# A minibinder against a Mycobacteriales SDR family oxidoreductase

The target, an SDR family oxidoreductase from Mycobacteriales: VVAVNYFGAVDLLVGLRPLLARGPSAALLVSSNSTTTQPGWPLELAETCLGGDEHAAADLADSYGEYASILAYPATKAALAYFVRTHAAEYVRQGIRLNAIAPGLIDTPMTQAGRTDPQLGAAMDAFLELIPAGRAGRPEEIAALAQFLLGPESGYCVGSVVFADGGLDAQQRPTDWPRPASPPEG

The 69-residue starting binder: SLEDVFNAGGVYVAEDDDGDPWLVINDPGDLGLIRSKDPDLPDVAIEILRKRPEFRSVADRVEALRRAM

The predicted pose of the binder on its target:
Amino acid sequence: VVAVNYFGAVDLLVGLRPLLARGPSAALLVSSNSTTTQPGWPLELAETCLGGDEHAAADLADSYGEYASILAYPATKAALAYFVRTHAAEYVRQGIRLNAIAPGLIDTPMTQAGRTDPQLGAAMDAFLELIPAGRAGRPEEIAALAQFLLGPESGYCVGSVVFADGGLDAQQRPTDWPRPASPPEG
Amino acid sequence: SLEDVFNAGGVYVAEDDDGDPWLVINDPGDLGLIRSKDPDLPDVAIEILRKRPEFRSVADRVEALRRAM
């Protein structure tokens, strides 16, 4: 079920939290630029995941019928970013820094196989043309970002969601953030 | 190394040059990356993953990689 991607990652992090609190530690959740590039993913599913009711999230995803996987993937990835945003302050008080990355298209053996596929290759070439950087990202570029965010030199990065997508999110949502903050809820 | 995991995907359990354990679960589901100074990190992660039947095979892979080190 699609909720496995969110609840599996969150269960692991939450279960590890007592260990992580024993000393300085960091966790990095993997979101996706699909929250930007795939239209119409259901915000309600992301909010249901964030609320913690796995059964309700699974039922809601199943209600989408044949579109369940397509819609739920970006929604669960958005929920992971929301988890970081909503919980990072609480975690850092225990010495645990939470951040997320939102990778775009990354050039791996799997994506290279897709590019040579007669049916998928044309779609991937079209997506590549949309990327402002003009290329897929390299695995070492994502690894370097992850190493920075998990390491000691990023000690002041708490609750950040970092897009590594060649400019796609900035192109599509240039002023979606920052916005004036809402008043705090009491 | 972390570069190898992001190049090939999958699961990585190792210690960095300072002896700090790293846990990377990049497939399936991109369960995340965690760095801690606590040496119990892999064993506790395995215990948590095994509580969910859908992650039992991932837990077995983490255990196998740890034992190979």

The site centered on a target strand, whose A26 and L28 formed backbone hydrogen bonds with the binder's third strand. On one side, the binder's first helix met target P139 through Q147. On the other, its second helix covered target L12, L16 and L19, with R22 nearby. All structures and outcomes here were computed, not measured. Each design was built on and compared with the baseline, the best design up to that point.

## The paired strand and its flanking helices

In simulations of the complex, the L33N and L49P variant was predicted to bind far less favorably than the baseline. Binder L33 had rested on target L28 and L150, and binder L49 on target L12. The variant could not be placed reliably. A polar group among leucines and a proline in a helix were both plausible causes.

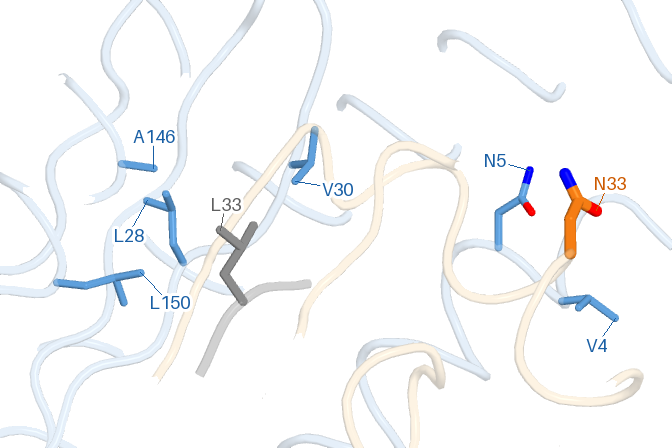
L33N, laid onto the earlier pose, near target L28, V30, A146 and L150, with the old side chain gray, the new one orange and target residues blue. The close-ups each come from a single predicted structure, whose polar contacts are dashed; the description keeps to bonds found in a majority of the models.

The predicted outcome of W22F with L49V was a loss of binding. Binder W22, on the second strand, had covered target Q147 and L150, whereas phenylalanine only grazed L150. Valine likewise scarcely reached target L12. Both smaller side chains probably left hydrophobic surface poorly covered.

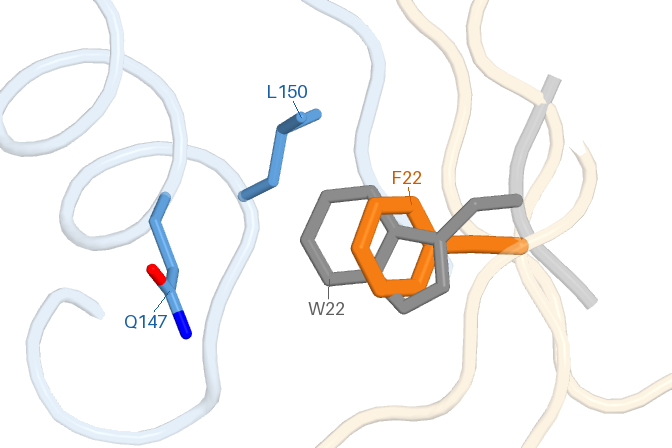
W22F beside target Q147 and L150.

Carrying F6L and L41M, the binder was predicted to bind about as before. In the first helix, leucine kept target I142 and A143 but gave up P139 and A146. In the second, methionine preserved the packing on target L16 and L19. Binder D40 lost its salt bridge to target R22. The baseline stayed.

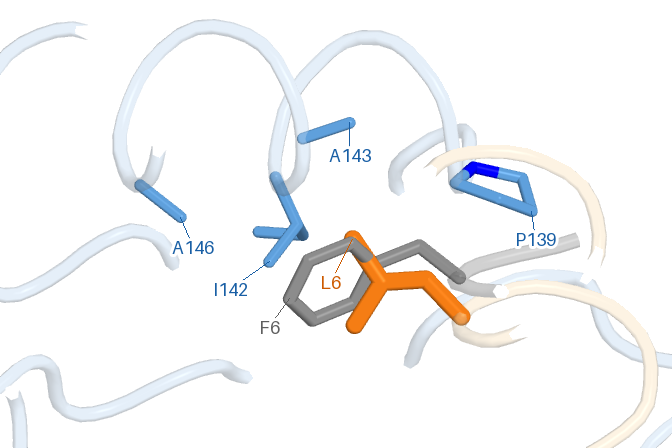
F6L among target P139, I142, A143 and A146.

With R35N, predicted affinity fell. This strand position kept its backbone hydrogen bond to target A26 but no longer lay against L150, and binder F6 lost target P139. Asparagine was probably too short to replace the packing supplied by arginine's long aliphatic stem.

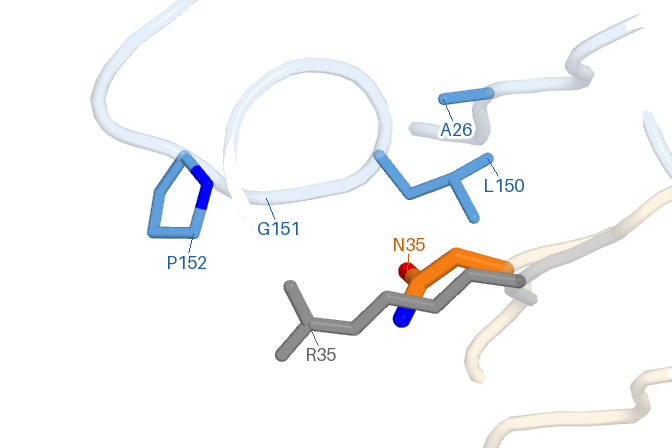
R35N near target A26, L150, G151 and P152.

The computed effect of N7F with L41F was detrimental. In the first helix, binder F7 reached beyond target P139 to I106, T108 and I142, while binder F41 kept target L16 and L19. However, binder F6 left target P139, A143 and A146 for V30 and I101, suggesting that the added bulk had displaced the helix.

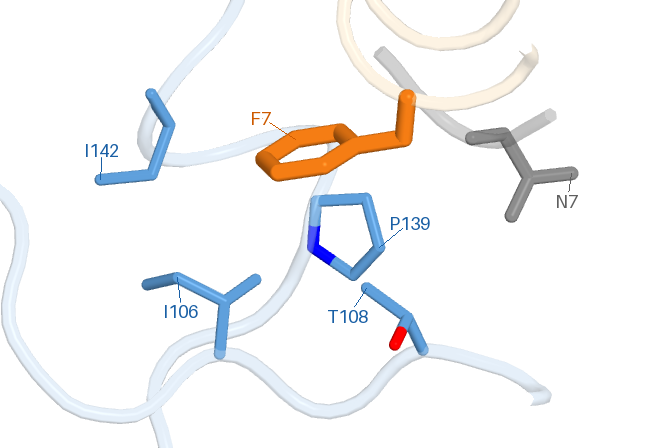
N7F, with the old binder laid onto the new pose, near target I106, T108, P139 and I142.

The D30L and L33A variant was predicted to bind far more favorably and became the baseline. Binder position 30 exchanged a salt bridge with target K77 and packing on V30 for contact with A9. Binder A33 kept the backbone bond to target L28 and contact with L150, but shed the side-chain packing on L28. Binder L31 moved from target G8 and A9 to V30, binder K37 reached target G23, and binder D40 lost its salt bridge to target R22. The strand may have settled more comfortably, though neither replacement was tested alone.

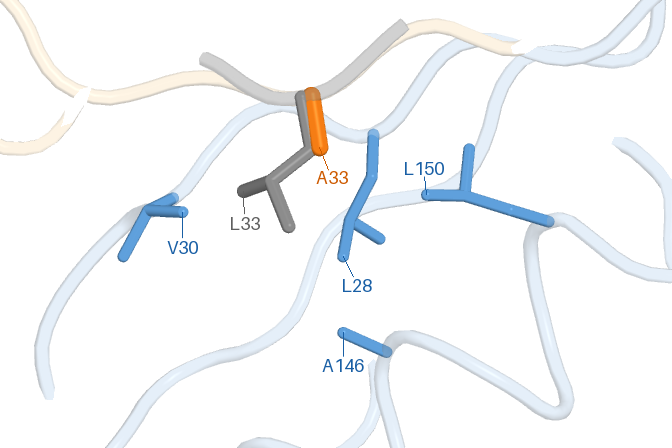
L33A near target L28, V30, A146 and L150.

## Charged and polar positions around the rim

The predicted outcome of D38V was a large loss of binding. In the loop after the paired strand, binder D38 had packed on target L19 and formed a salt bridge with R22. Valine touched both but could not pair with the charge, which probably explained much of the loss.

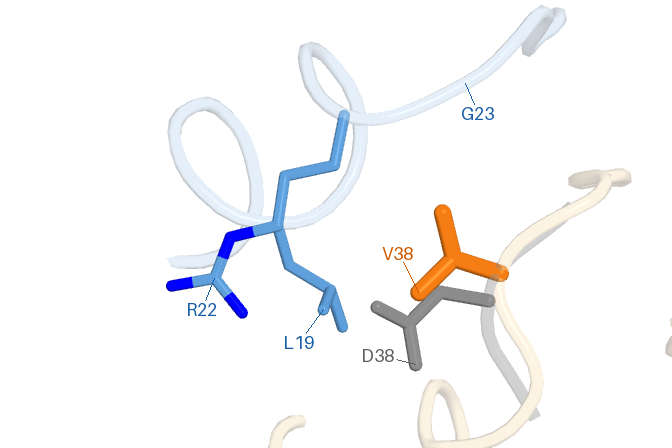
D38V beside target L19, R22 and G23.

Given E3Q and D40F, the binder was expected to bind much less readily. In the first helix, binder E3 had lain against target E140, while glutamine only brushed E140 and A143. At the start of the second helix, binder D40 had grazed target L19 and R22, and phenylalanine grazed only L19. These modest contact changes did not explain so large a drop.

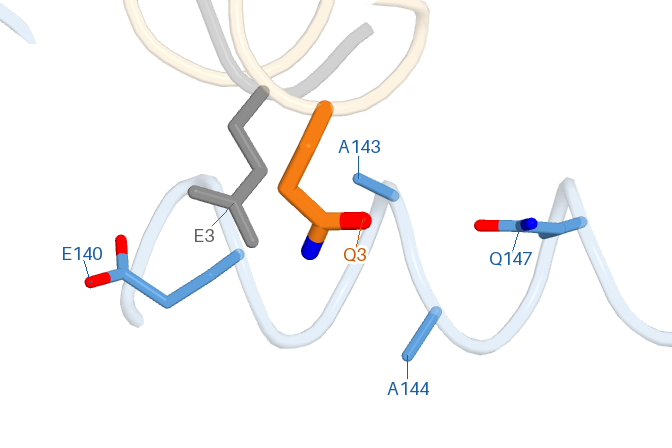
E3Q near target E140, A143, A144 and Q147.

With D38F, modelled affinity fell sharply, and no trustworthy binding arrangement emerged. The replacement removed the charge that had paired with target R22 and put a bulky ring into the loop.

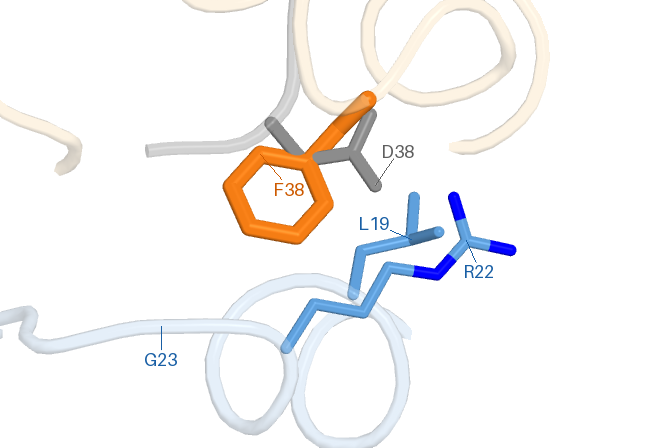
D38F near target L19, R22 and G23.

The predicted effect of N7Y with A33K was strongly detrimental. Binder Y7 kept target P139 and added a hydrogen bond to E140, while binder K33 retained the backbone bond to target L28 and contact with L150. Yet binder W22 lost target Q147, and binder R35 lost its packing and hydrogen bond to target L150. Lysine may have crowded this hydrophobic patch, although tyrosine could also have contributed.

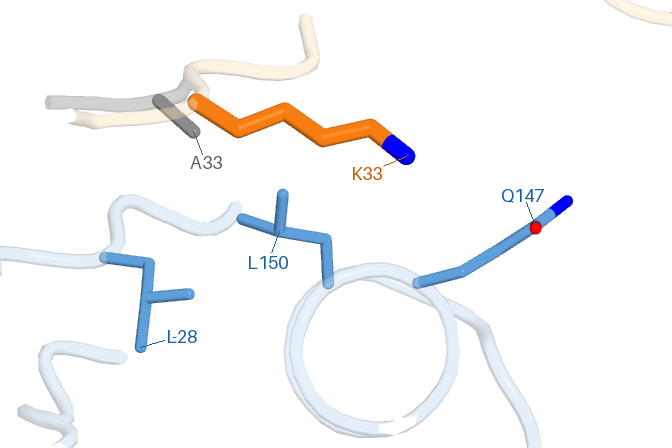
A33K beside target L28, Q147 and L150.

## The first helix and the start of the paired strand

In simulations, the N7A and L31A variant was predicted to bind more favorably, and it became the baseline. The alanines kept the existing contacts, binder position 7 with target P139 and position 31 with target V30. Binder I34 also gained target A27, so trimming the side chains may have let the strands fit more closely.

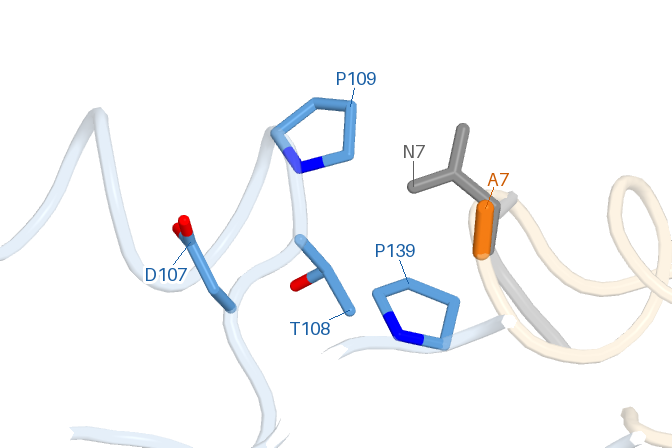
N7A near target D107, T108, P109 and P139.

The computed outcome of L30Y was a loss of binding. Tyrosine extended from target A9 to L12, and binder A31 gained a backbone hydrogen bond to target V30. These additions did not account for the result; the larger, partly polar ring may simply have fitted less well.

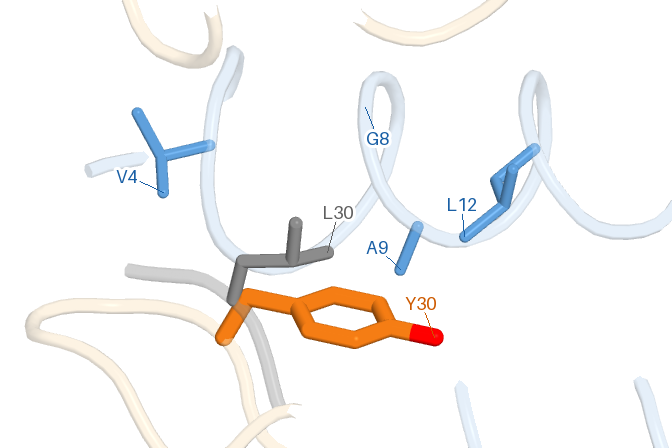
L30Y near target V4, G8, A9 and L12.

Bearing L2I, the binder was predicted to bind more readily, and this design became the baseline. Leucine had packed on target A143, whereas isoleucine spanned A143 and Q147. Binder E3 also gained target A143. Branching nearer the backbone apparently suited this meeting of helices.

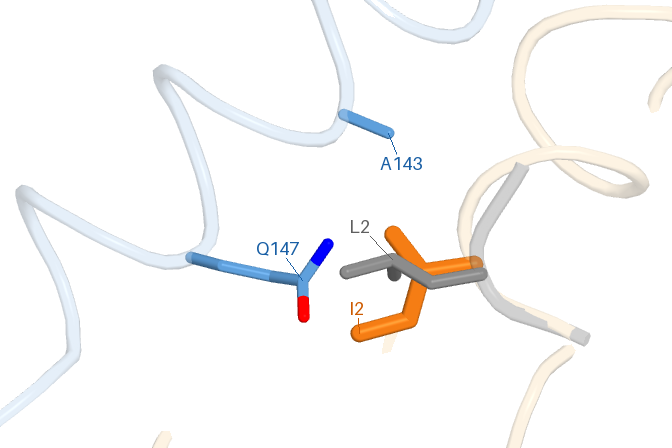
L2I against target A143 and Q147.

## The paired strand and the loops

With R35F and L41I, predicted affinity fell steeply. Binder F35 kept the backbone bond to target A26 and packing on L150, and removed a close approach of like charges with target R97. However, it lost arginine's hydrogen bond to the L150 backbone. Binder I41 added target L20 to L16 and L19, while binder A33, I34 and K37 lost target L150, A27 and G23, respectively. The strand seemed less well seated, though either replacement could have been responsible.

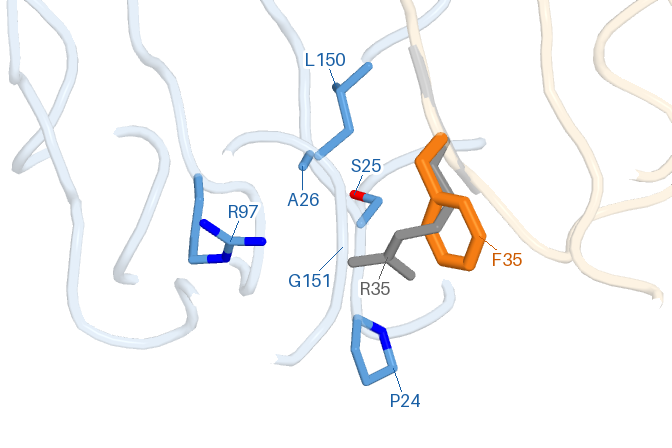
R35F near target P24, S25, A26, R97, L150 and G151.

The modelled effect of D38F, tried again on this newer baseline, was strongly detrimental. Once more the binder had no dependable placement, so the intervening changes had not compensated for replacing the partner of target R22.

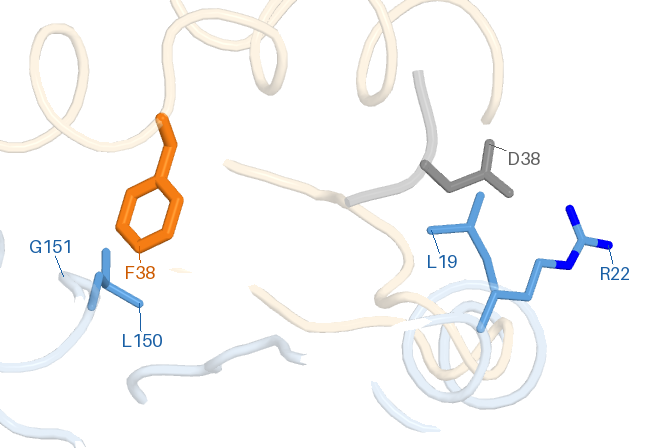
D38F, laid onto the earlier pose, near target L19, R22, L150 and G151.

The D38P variant was computed to bind far less favorably. Proline packed on target L19 and R22 without a salt bridge, and binder D40 formed one with R22 instead. Since valine, phenylalanine and proline all fared poorly, the charge seemed to matter specifically at position 38, perhaps along with aspartate's influence on loop shape.

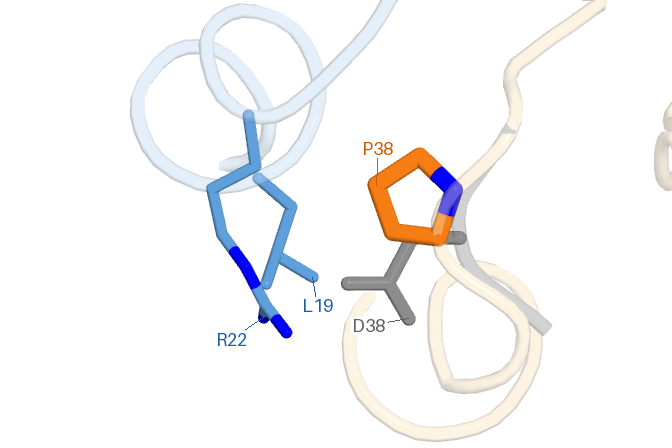
D38P beside target L19 and R22.

The predicted outcome of F55Y was no real change in binding. In the loop after the second helix, tyrosine kept the packing on target V4 and G8 and added a hydrogen bond to the V4 backbone. That bond may only have repaid the cost of taking the hydroxyl out of water. The baseline stayed.

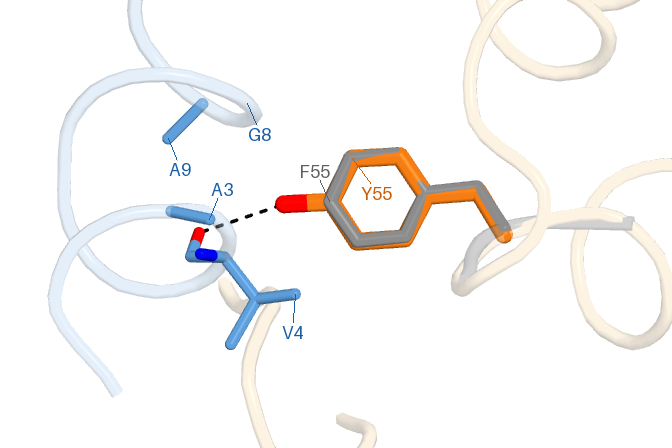
F55Y near target A3, V4, G8 and A9.

With A31L restoring the original leucine, the binder was expected to bind less readily. Both residues touched target V30, so the contacts offered no explanation. This reversal did isolate position 31, suggesting that L31A had contributed to the earlier paired gain.

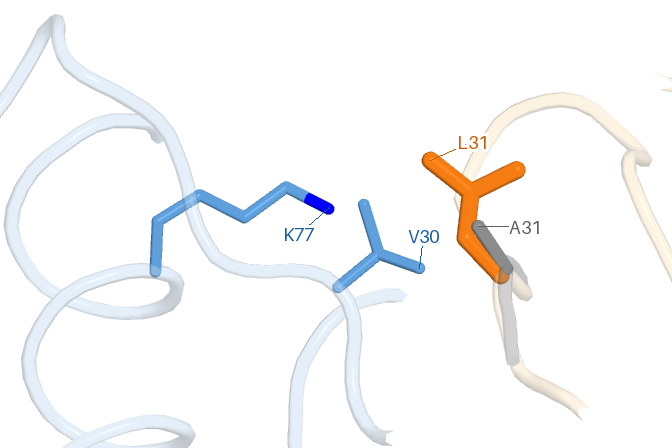
A31L beside target V30 and K77.

## The assembled interface

The best design carried L2I, N7A, D30L, L31A and L33A. Its complex was modelled with confidence, and it was predicted to bind far better than the starting binder.

Its sequence: SIEDVFAAGGVYVAEDDDGDPWLVINDPGLAGAIRSKDPDLPDVAIEILRKRPEFRSVADRVEALRRAM

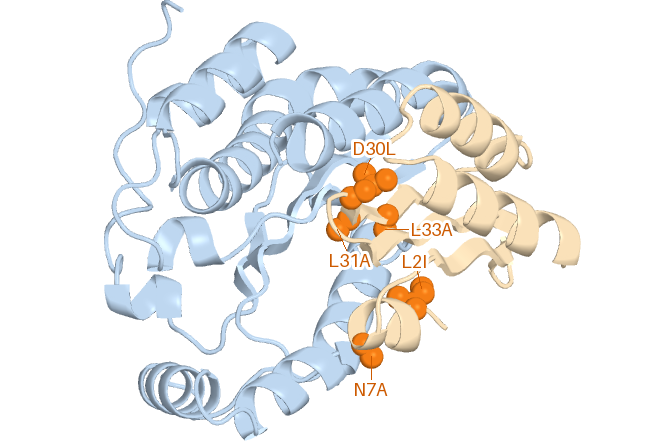
The whole final complex, with the target pale blue, the binder pale orange and side chains that differ from the start as orange spheres.

## What the target wants from a binder

The predictions favored a strand paired with target A26 and L28, with leucine at binder position 30 and alanines at 31 and 33, although the benefits of L30 and A33 were never separated. Arginine suited position 35, where it both packed on target L150 and hydrogen bonded to its backbone. The clearest preference was for aspartate at binder position 38, facing target R22.

On one flank, the models favored binder I2 against target A143 and Q147, binder F6 or possibly leucine against target I142 and A143, and binder W22 over target Q147 and L150. Alanine sufficed at position 7. On the other flank, hydrophobic binder residues L41, V44, I48 and L49 covered target L12, L16 and L19. Binder R52, never varied, paired with target D11 and E54, and either phenylalanine or tyrosine served at position 55.

The predictions argued against hydrophobic replacements for binder D38, asparagine at 35, tyrosine at 30 and leucine at 31. More tentatively, since these came in pairs, they disfavored aromatics at 7, polar or charged residues at 33, and smaller side chains at 22 and 49. Added contacts alone were a poor guide to predicted binding.